Reading a minibinder interface on a bacterial zinc-finger protein

The surface this binder covers is mostly helical, a strip of hydrophobic side chains with a cluster of acidic ones at one end. It belongs to a transcription factor zinc-finger domain-containing protein from Gammaproteobacteria, and the sequence shown may be only one domain. Every structure and every verdict here comes from computation, not from a binding measurement.

Target: MQCPKCLSDMTVIDYQGIEIDRCSDCFGMFFDHLEKEDLKALEGADSIDIGDEFVGARFNEILDVPCPKCNVKMDHVLHKEPFEIKFESCPQCHGAYFDAGEFRDYMEEEIFDQFQDIVRHIE

Starting binder, 64 residues: SRRREVRELAAMIEAIARAHPGNEVFRRAVELARRIRRRPRISRRRVYMLRILVELMREKAARQ

Structure prediction before any mutation:
């Protein structure tokens, strides 16, 4: 599998039995739909996002890249609340590609969602 | 430092929850505080989240 942003080889990494593809050069990551949802439930999963967030931010500007699994054009997704996070989503397999640093930010979104749920139920 | 403040805030959350052991929402707050404390980096936003939780939990506890 080749990285859709920098074209370097992607390697499979295993985090608690879940396999993720990570680029060997830019350290962007590809998750199938179930992998990222499973990882959001796991403590410390953001540690797999080892890349330089400033490098990742430069790759955020490369859009309309093919899904490394399906070879269809991925959609650029922007979540503005609570943090601005950017990733590419495959419309066919619903896999997600995160540039370095973006998965760490995505994991913070889940923490914020948990926070909001707690606040709603305290009041 | 942020890590020291998070440690202190998490301890406050745990103490409040320990005083109200049947409160499911307080239990969830403890879980979130521990998750934030274990992160390798602590953002300013996570510190603010814990500050808000402490205040809300104190207010709720005072009403019970």

The binder's second and third helices lie along the target's Ile111, Phe112, Phe115, Ile118 and Ile122, while the loop joining them faces the target's Asp46 and Glu108. Each trial mutates the incumbent, the best design so far, and is compared with it. Mutated residues are always the binder's, and the partners they touch are the target's.

1. What does Ser43Asn + Met49Tyr + Leu53Val do? Ser43 hydrogen-bonds to Glu108, Met49 lies against Phe112 and Phe115, and Leu53 against Phe115 and Ile118. The predicted effect is neutral, so the starting design stays. Asn43 finds no stable partner, Tyr49 adds Ile111, and Val53 keeps leucine's contacts. Hydrophobic coverage survives, which may explain the tolerance.

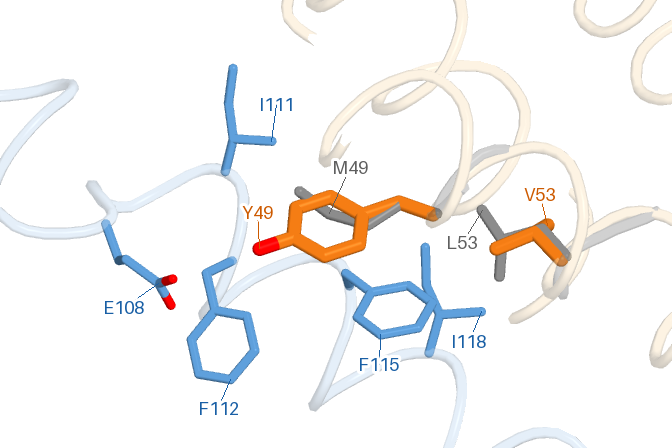
Met49Tyr + Leu53Val near the target's Phe112, Phe115 and Ile118, with the old binder overlaid on the new pose, old side chains gray, new ones orange and target residues blue. Throughout, dashed lines are the polar contacts of just the one model drawn; some don't hold up in repeat predictions, and the text doesn't count them.

2. How does the loop take Arg39Gln + Arg41Tyr? Arg39 forms a salt bridge with Asp46 and touches Ile111, while Arg41 sits near the like-charged Arg104. Predicted binding hardly moves, and the incumbent stands. Both new side chains only graze the target. Losing an attraction may offset relieving a repulsion.

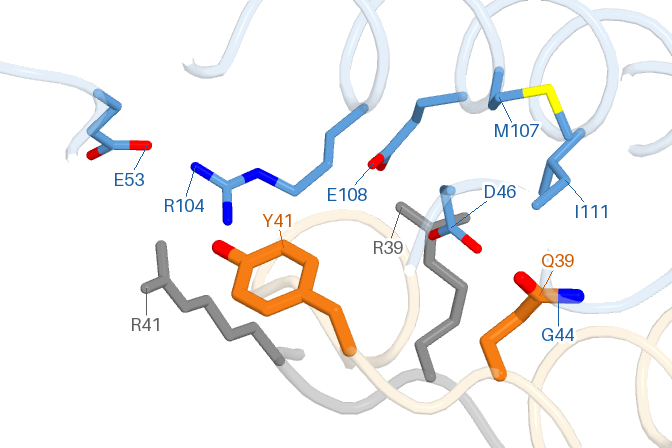
Arg39Gln + Arg41Tyr beside the target's Asp46, Arg104 and Ile111.

3. What comes of Val25Thr + Arg41Phe? Val25 rests on Ile118, His121 and Ile122, and Arg41 still faces Arg104. The prediction is again essentially unchanged, and nothing is kept. Threonine, shaped much like valine, holds the same contacts. Phe41 lies against Arg104, but replacing that repulsion brings no net gain in this pairing.

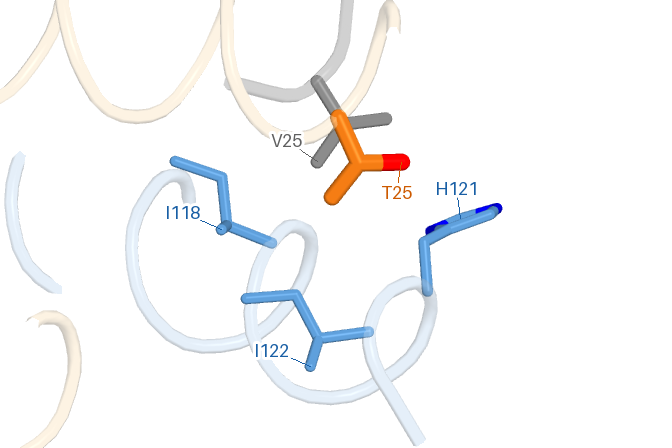
Val25Thr beside the target's Ile118, His121 and Ile122.

4. What about Arg41Phe + Arg46Leu + Ile52Thr? Arg41 neighbors Arg104, Arg46 makes a salt bridge with Glu108, and Ile52 touches Phe115. This design is predicted to bind far better and becomes the incumbent. Phe41 meets Arg104, Leu46 covers Glu108 and Ile111, and Thr52 stays on Phe115. The binder's Arg45 also gains a salt bridge to Asp105. Less crowded positive charge and more nonpolar contact may both help, though the trial cannot divide the credit.

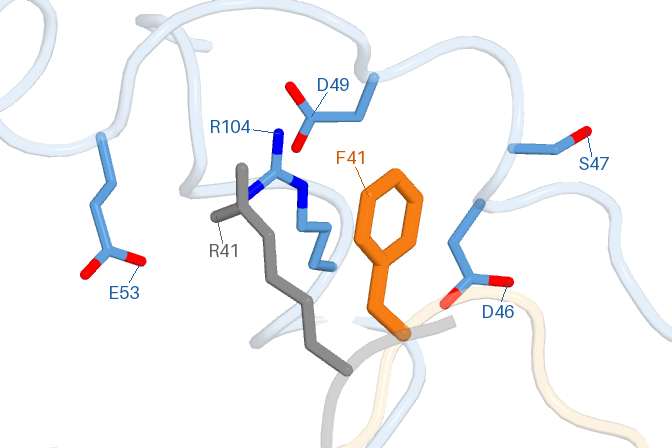
Arg41Phe beside the target's Asp46, Ser47 and Arg104.

5. Which way does Arg45Leu + Leu56Asn go? Arg45 leans on Phe83 and pairs with Asp105 and Glu108, while Leu56 covers Val119 and Ile122. The predicted effect is negative, and the pair is dropped. Leu45 touches Phe83 and Phe112 but cannot form salt bridges, and Asn56 loses Val119. Each swap plausibly mismatches its surroundings, one acidic and the other hydrophobic.

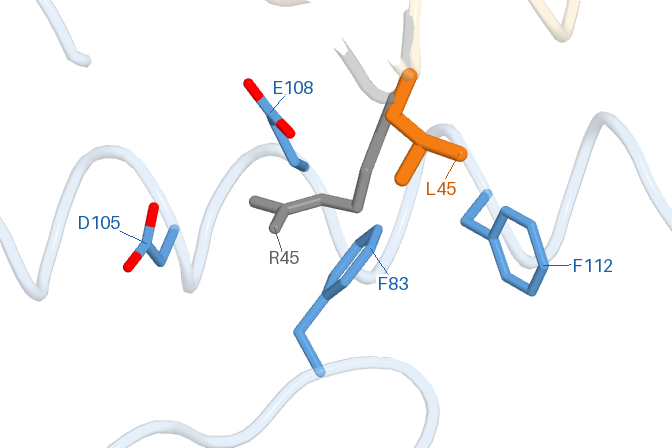
Arg45Leu among the target's Phe83, Asp105, Glu108 and Phe112.

6. What happens with Pro40Gln alone? Pro40 sits against Asp46 and Ser47. The mutant is predicted to bind better and takes over as incumbent. Gln40 itself only brushes those residues, but the binder's Arg39 now presses on Asp46 and hydrogen-bonds to the Arg104 backbone, and its Leu32 regains Ile111. Removing proline's rigid ring probably lets the loop settle differently.

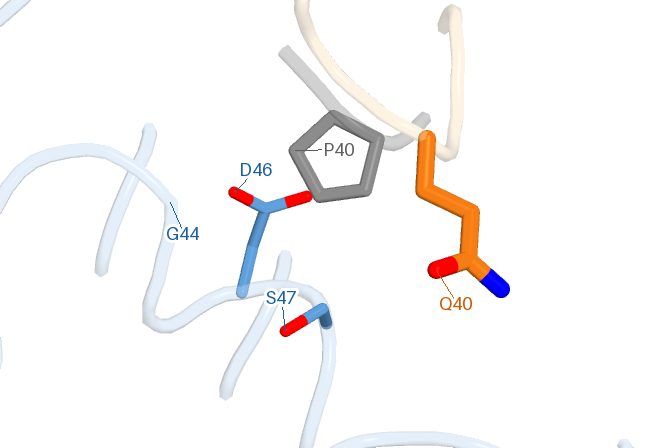
Pro40Gln next to the target's Gly44, Asp46 and Ser47.

7. How does Arg39Ile + Leu53Gly + Met57Leu fare? Arg39 now engages Asp46, Arg104, Glu108 and Ile111. Leu53 covers Phe115 and Ile118, and Met57 touches Ile122. Predicted binding is worse, so the incumbent holds. Ile39 retains only Ile111, Gly53 scarcely reaches Phe115, and Leu57 stays on Ile122. Glycine removes packing and tends to weaken helices, making it a likely contributor.

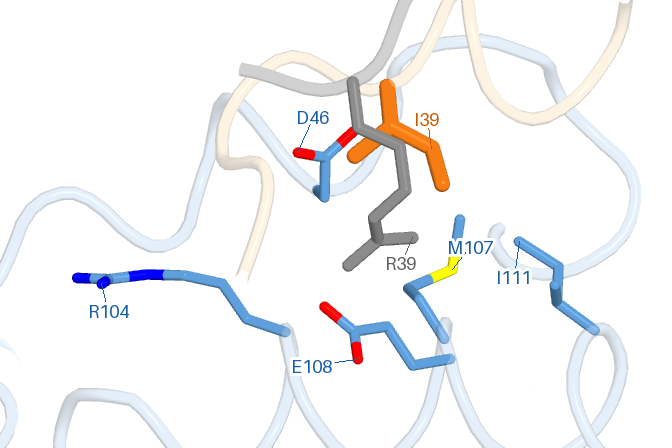
Arg39Ile near the target's Asp46, Glu108 and Ile111.

8. What follows from Val25Thr + Arg35Tyr? Val25 touches Ile118, His121 and Ile122. Arg35 lies across Ile111, with a salt bridge to Glu110 and a hydrogen bond to Gln114. The pair is predicted to bind worse and is set aside. Thr25 keeps its contacts, while Tyr35 touches Glu43 and Ile111 without arginine's polar bonds. Since Val25Thr was part of the neutral trial 3, suspicion falls on Tyr35.

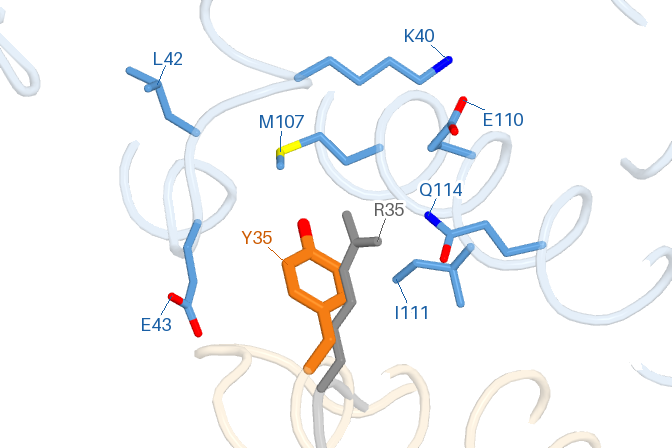
Arg35Tyr near the target's Glu43, Glu110, Ile111 and Gln114.

9. Where does Arg28Ala + Arg45Lys + Arg63Ile lead? Arg28 pairs with Asp117 and touches Ile118, Arg45 contacts Phe83, Asp105 and Glu108, and Arg63 grazes Glu123. The predicted effect is strongly negative, and none is kept. Ala28 retains only Ile118, Lys45 only Phe83, and Ile63 has no lasting contact. Lost salt bridges are the likely cost, and lysine, despite its charge, does not reproduce those of Arg45.

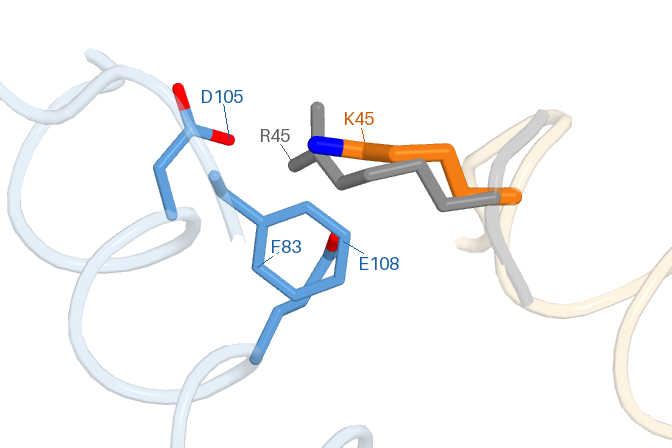
Arg45Lys beside the target's Phe83, Asp105 and Glu108.

10. What does Arg28Met + Leu46Arg bring? Arg28 contacts Asp117 and Ile118, and Leu46 covers Glu108 and Ile111. This variant is predicted to bind far worse and is discarded. Met28 keeps only Ile118. Arg46 forms salt bridges with the target's Asp46 and Glu108 but leaves Ile111, and the binder's Arg45 loses its bridge to Glu108. The arginines may be competing for one acid.

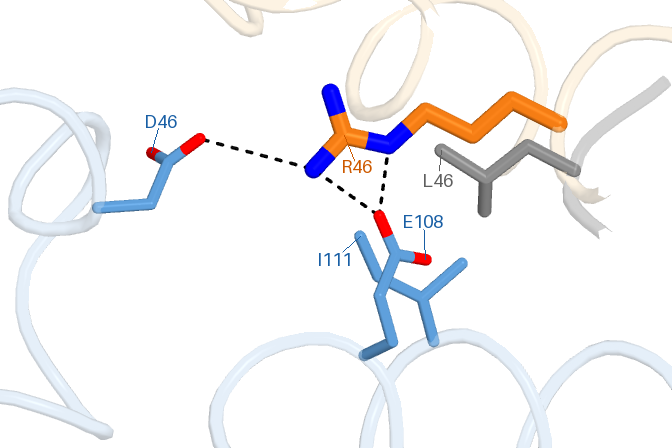
Leu46Arg near the target's Asp46, Glu108 and Ile111.

11. How is Phe26Arg received? Phe26 touches Ile122 at one end of the hydrophobic strip. The prediction shows no real difference, so the incumbent remains. Arg26 makes no consistent contact, and other contacts along the binder's second helix are both gained and lost. Phenylalanine's contact here seems dispensable.

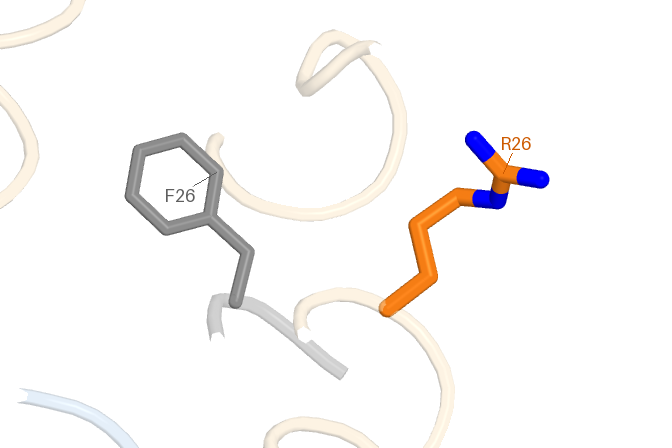
Phe26Arg with the old binder overlaid on the new pose and no target residue near enough to draw.

12. What is the result of Ala29Leu + Phe41Val? Ala29 only skims Ile118, and Phe41 lies against Arg104. Predicted binding is far worse, and both are rejected. No reliable bound arrangement emerges, so contacts cannot explain the result. Crowding by leucine and loss of the aromatic ring are only possibilities.

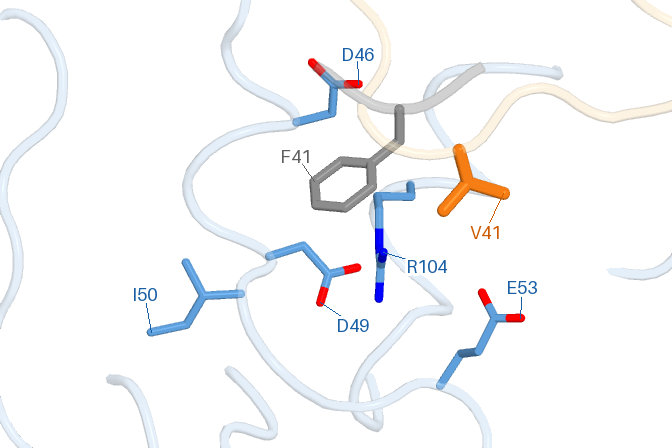
Phe41Val near the target's Asp46, Ile50 and Arg104.

13. What does Leu46Lys do by itself? Leu46 spans Glu108 and Ile111. The predicted effect is strongly negative, and leucine stays. Lys46 gains a salt bridge to Glu108 but loses Ile111, while the binder's Arg35 and Arg39 also shed contacts. This single mutation suggests that the position suits a nonpolar side chain better than a positive one, even beside an acid.

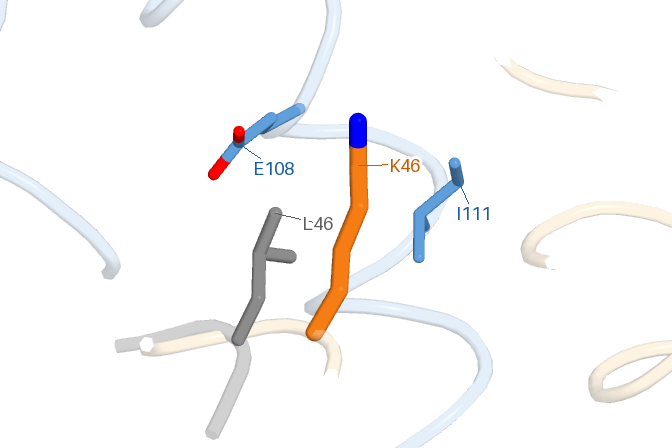
Leu46Lys beside the target's Glu108 and Ile111.

14. How does Arg39Phe + Leu46Val + Met49Arg turn out? Arg39 engages Asp46, Arg104, Glu108 and Ile111, Leu46 covers Glu108 and Ile111, and Met49 lies on Phe112 and Phe115. The combination is predicted to bind far worse and goes no further. Phe39 touches Asp46 and Ile111, Val46 reaches only Glu108, and Arg49 puts a charge against the target's phenylalanines. The binder's Leu53 also loses its grip, so poorer hydrophobic packing is a plausible cause.

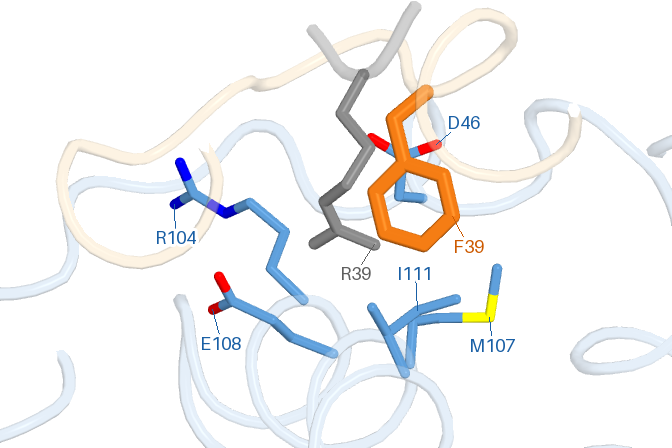
Arg39Phe near the target's Asp46, Glu108 and Ile111.

15. What of Leu53Glu? Leu53 sits on Phe115 and Ile118. Binding is predicted to be far worse, leaving the incumbent in place. Glu53 touches Phe112 and Phe115 and hydrogen-bonds to Gln116, but gives up Ile118, and the binder's Arg28 loses Asp117. A carboxylate is costly to bury, which may push the binder into a different position.

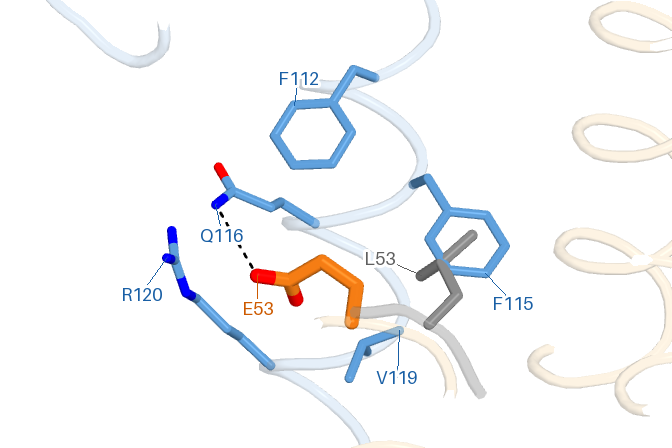
Leu53Glu near the target's Phe112, Phe115 and Gln116, with the old binder overlaid on the new pose.

16. What changes with Arg28His + Ala29Gly + Arg39Ala? Arg28 contacts Asp117 and Ile118, Ala29 skims Ile118, and Arg39 ties into Asp46, Arg104, Glu108 and Ile111. The predicted effect is negative, so nothing carries forward. His28 keeps Ile118 without the salt bridge, Gly29 still only skims it, and Ala39 hardly reaches Asp46. Lost contacts and a more flexible helix could each contribute.

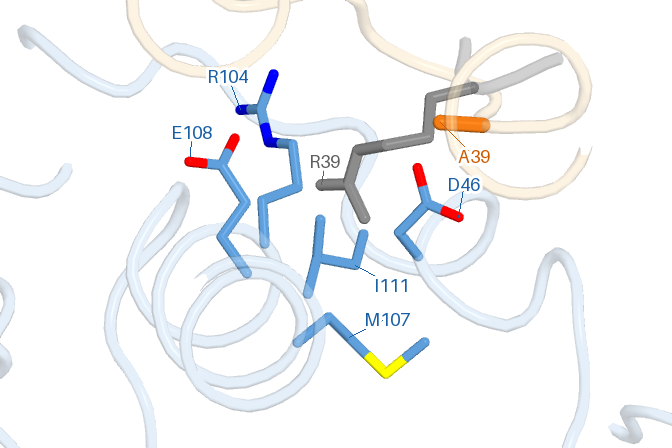
Arg39Ala near the target's Asp46, Arg104, Glu108 and Ile111.

17. How does the binder respond to Leu46Ala + Leu53Ala? Leu46 covers Glu108 and Ile111, and Leu53 covers Phe115 and Ile118. It is predicted to bind far worse, and both leucines stay. The alanines just graze Glu108 and Phe115, respectively. Alanine suits helices and adds no charge, so missing bulk is the likely problem.

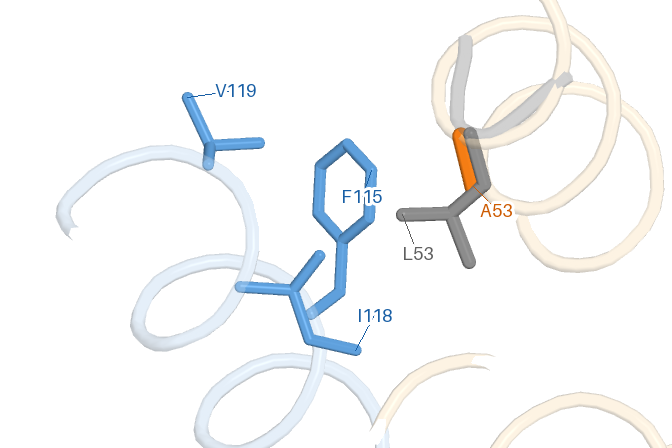
Leu53Ala beside the target's Phe115, Ile118 and Val119.

18. What does Leu32Asn + Arg39Phe yield? Leu32 touches Ile111, Gln114, Phe115 and Ile118, while Arg39 contacts Asp46, Arg104, Glu108 and Ile111. The predicted effect is positive, making this the new incumbent. Asn32 hydrogen-bonds to the Ile111 backbone and still touches Phe115 and Ile118. Phe39 spreads over Asp46, Met107, Glu108 and Ile111, and the binder's backbone at Gln40 and Phe41 bonds to Asp46. Together these may outweigh the lost salt bridges, but neither mutation is tested alone, and Phe39 also appeared in the unfavorable trial 14.

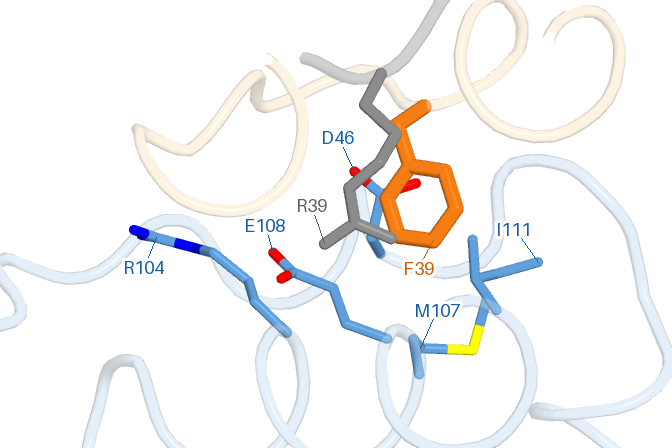
Arg39Phe among the target's Asp46, Met107, Glu108 and Ile111.

The best design overall comes from trial 18 and is predicted to bind far better than the start. It carries Leu32Asn + Arg39Phe + Pro40Gln + Arg41Phe + Arg46Leu + Ile52Thr.

Final binder: SRRREVRELAAMIEAIARAHPGNEVFRRAVENARRIRRFQFISRRLVYMLRTLVELMREKAARQ

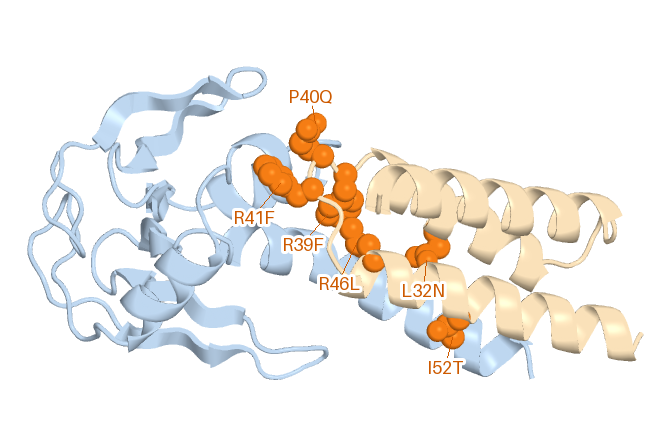
The final complex, with the target pale blue, the binder pale orange and side chains that differ from the start as orange spheres.

So what does this target want? The predictions favor covering its hydrophobic strip, from Ile111 to Ile122, with sizeable nonpolar side chains, as the binder's Met49, Leu53 and Leu56 do. They also favor leucine at binder position 46, against the target's Glu108. Around the strip, they favor keeping Arg28, Arg35 and Arg45, which reach the target's Asp117, Glu110, and Asp105 with Glu108, respectively, although each is only replaced alongside other mutations.

In the binder's loop, the predictions favor glutamine over proline at 40. The best design also has phenylalanines at 39 and 41 and a backbone-bonding asparagine at 32, all introduced in combinations. The clearest things to avoid are positive charge at binder position 46, an acid at 53, and shrinking both leucines to alanine. A new salt bridge or hydrogen bond is not predicted to pay when it displaces the packing at those positions.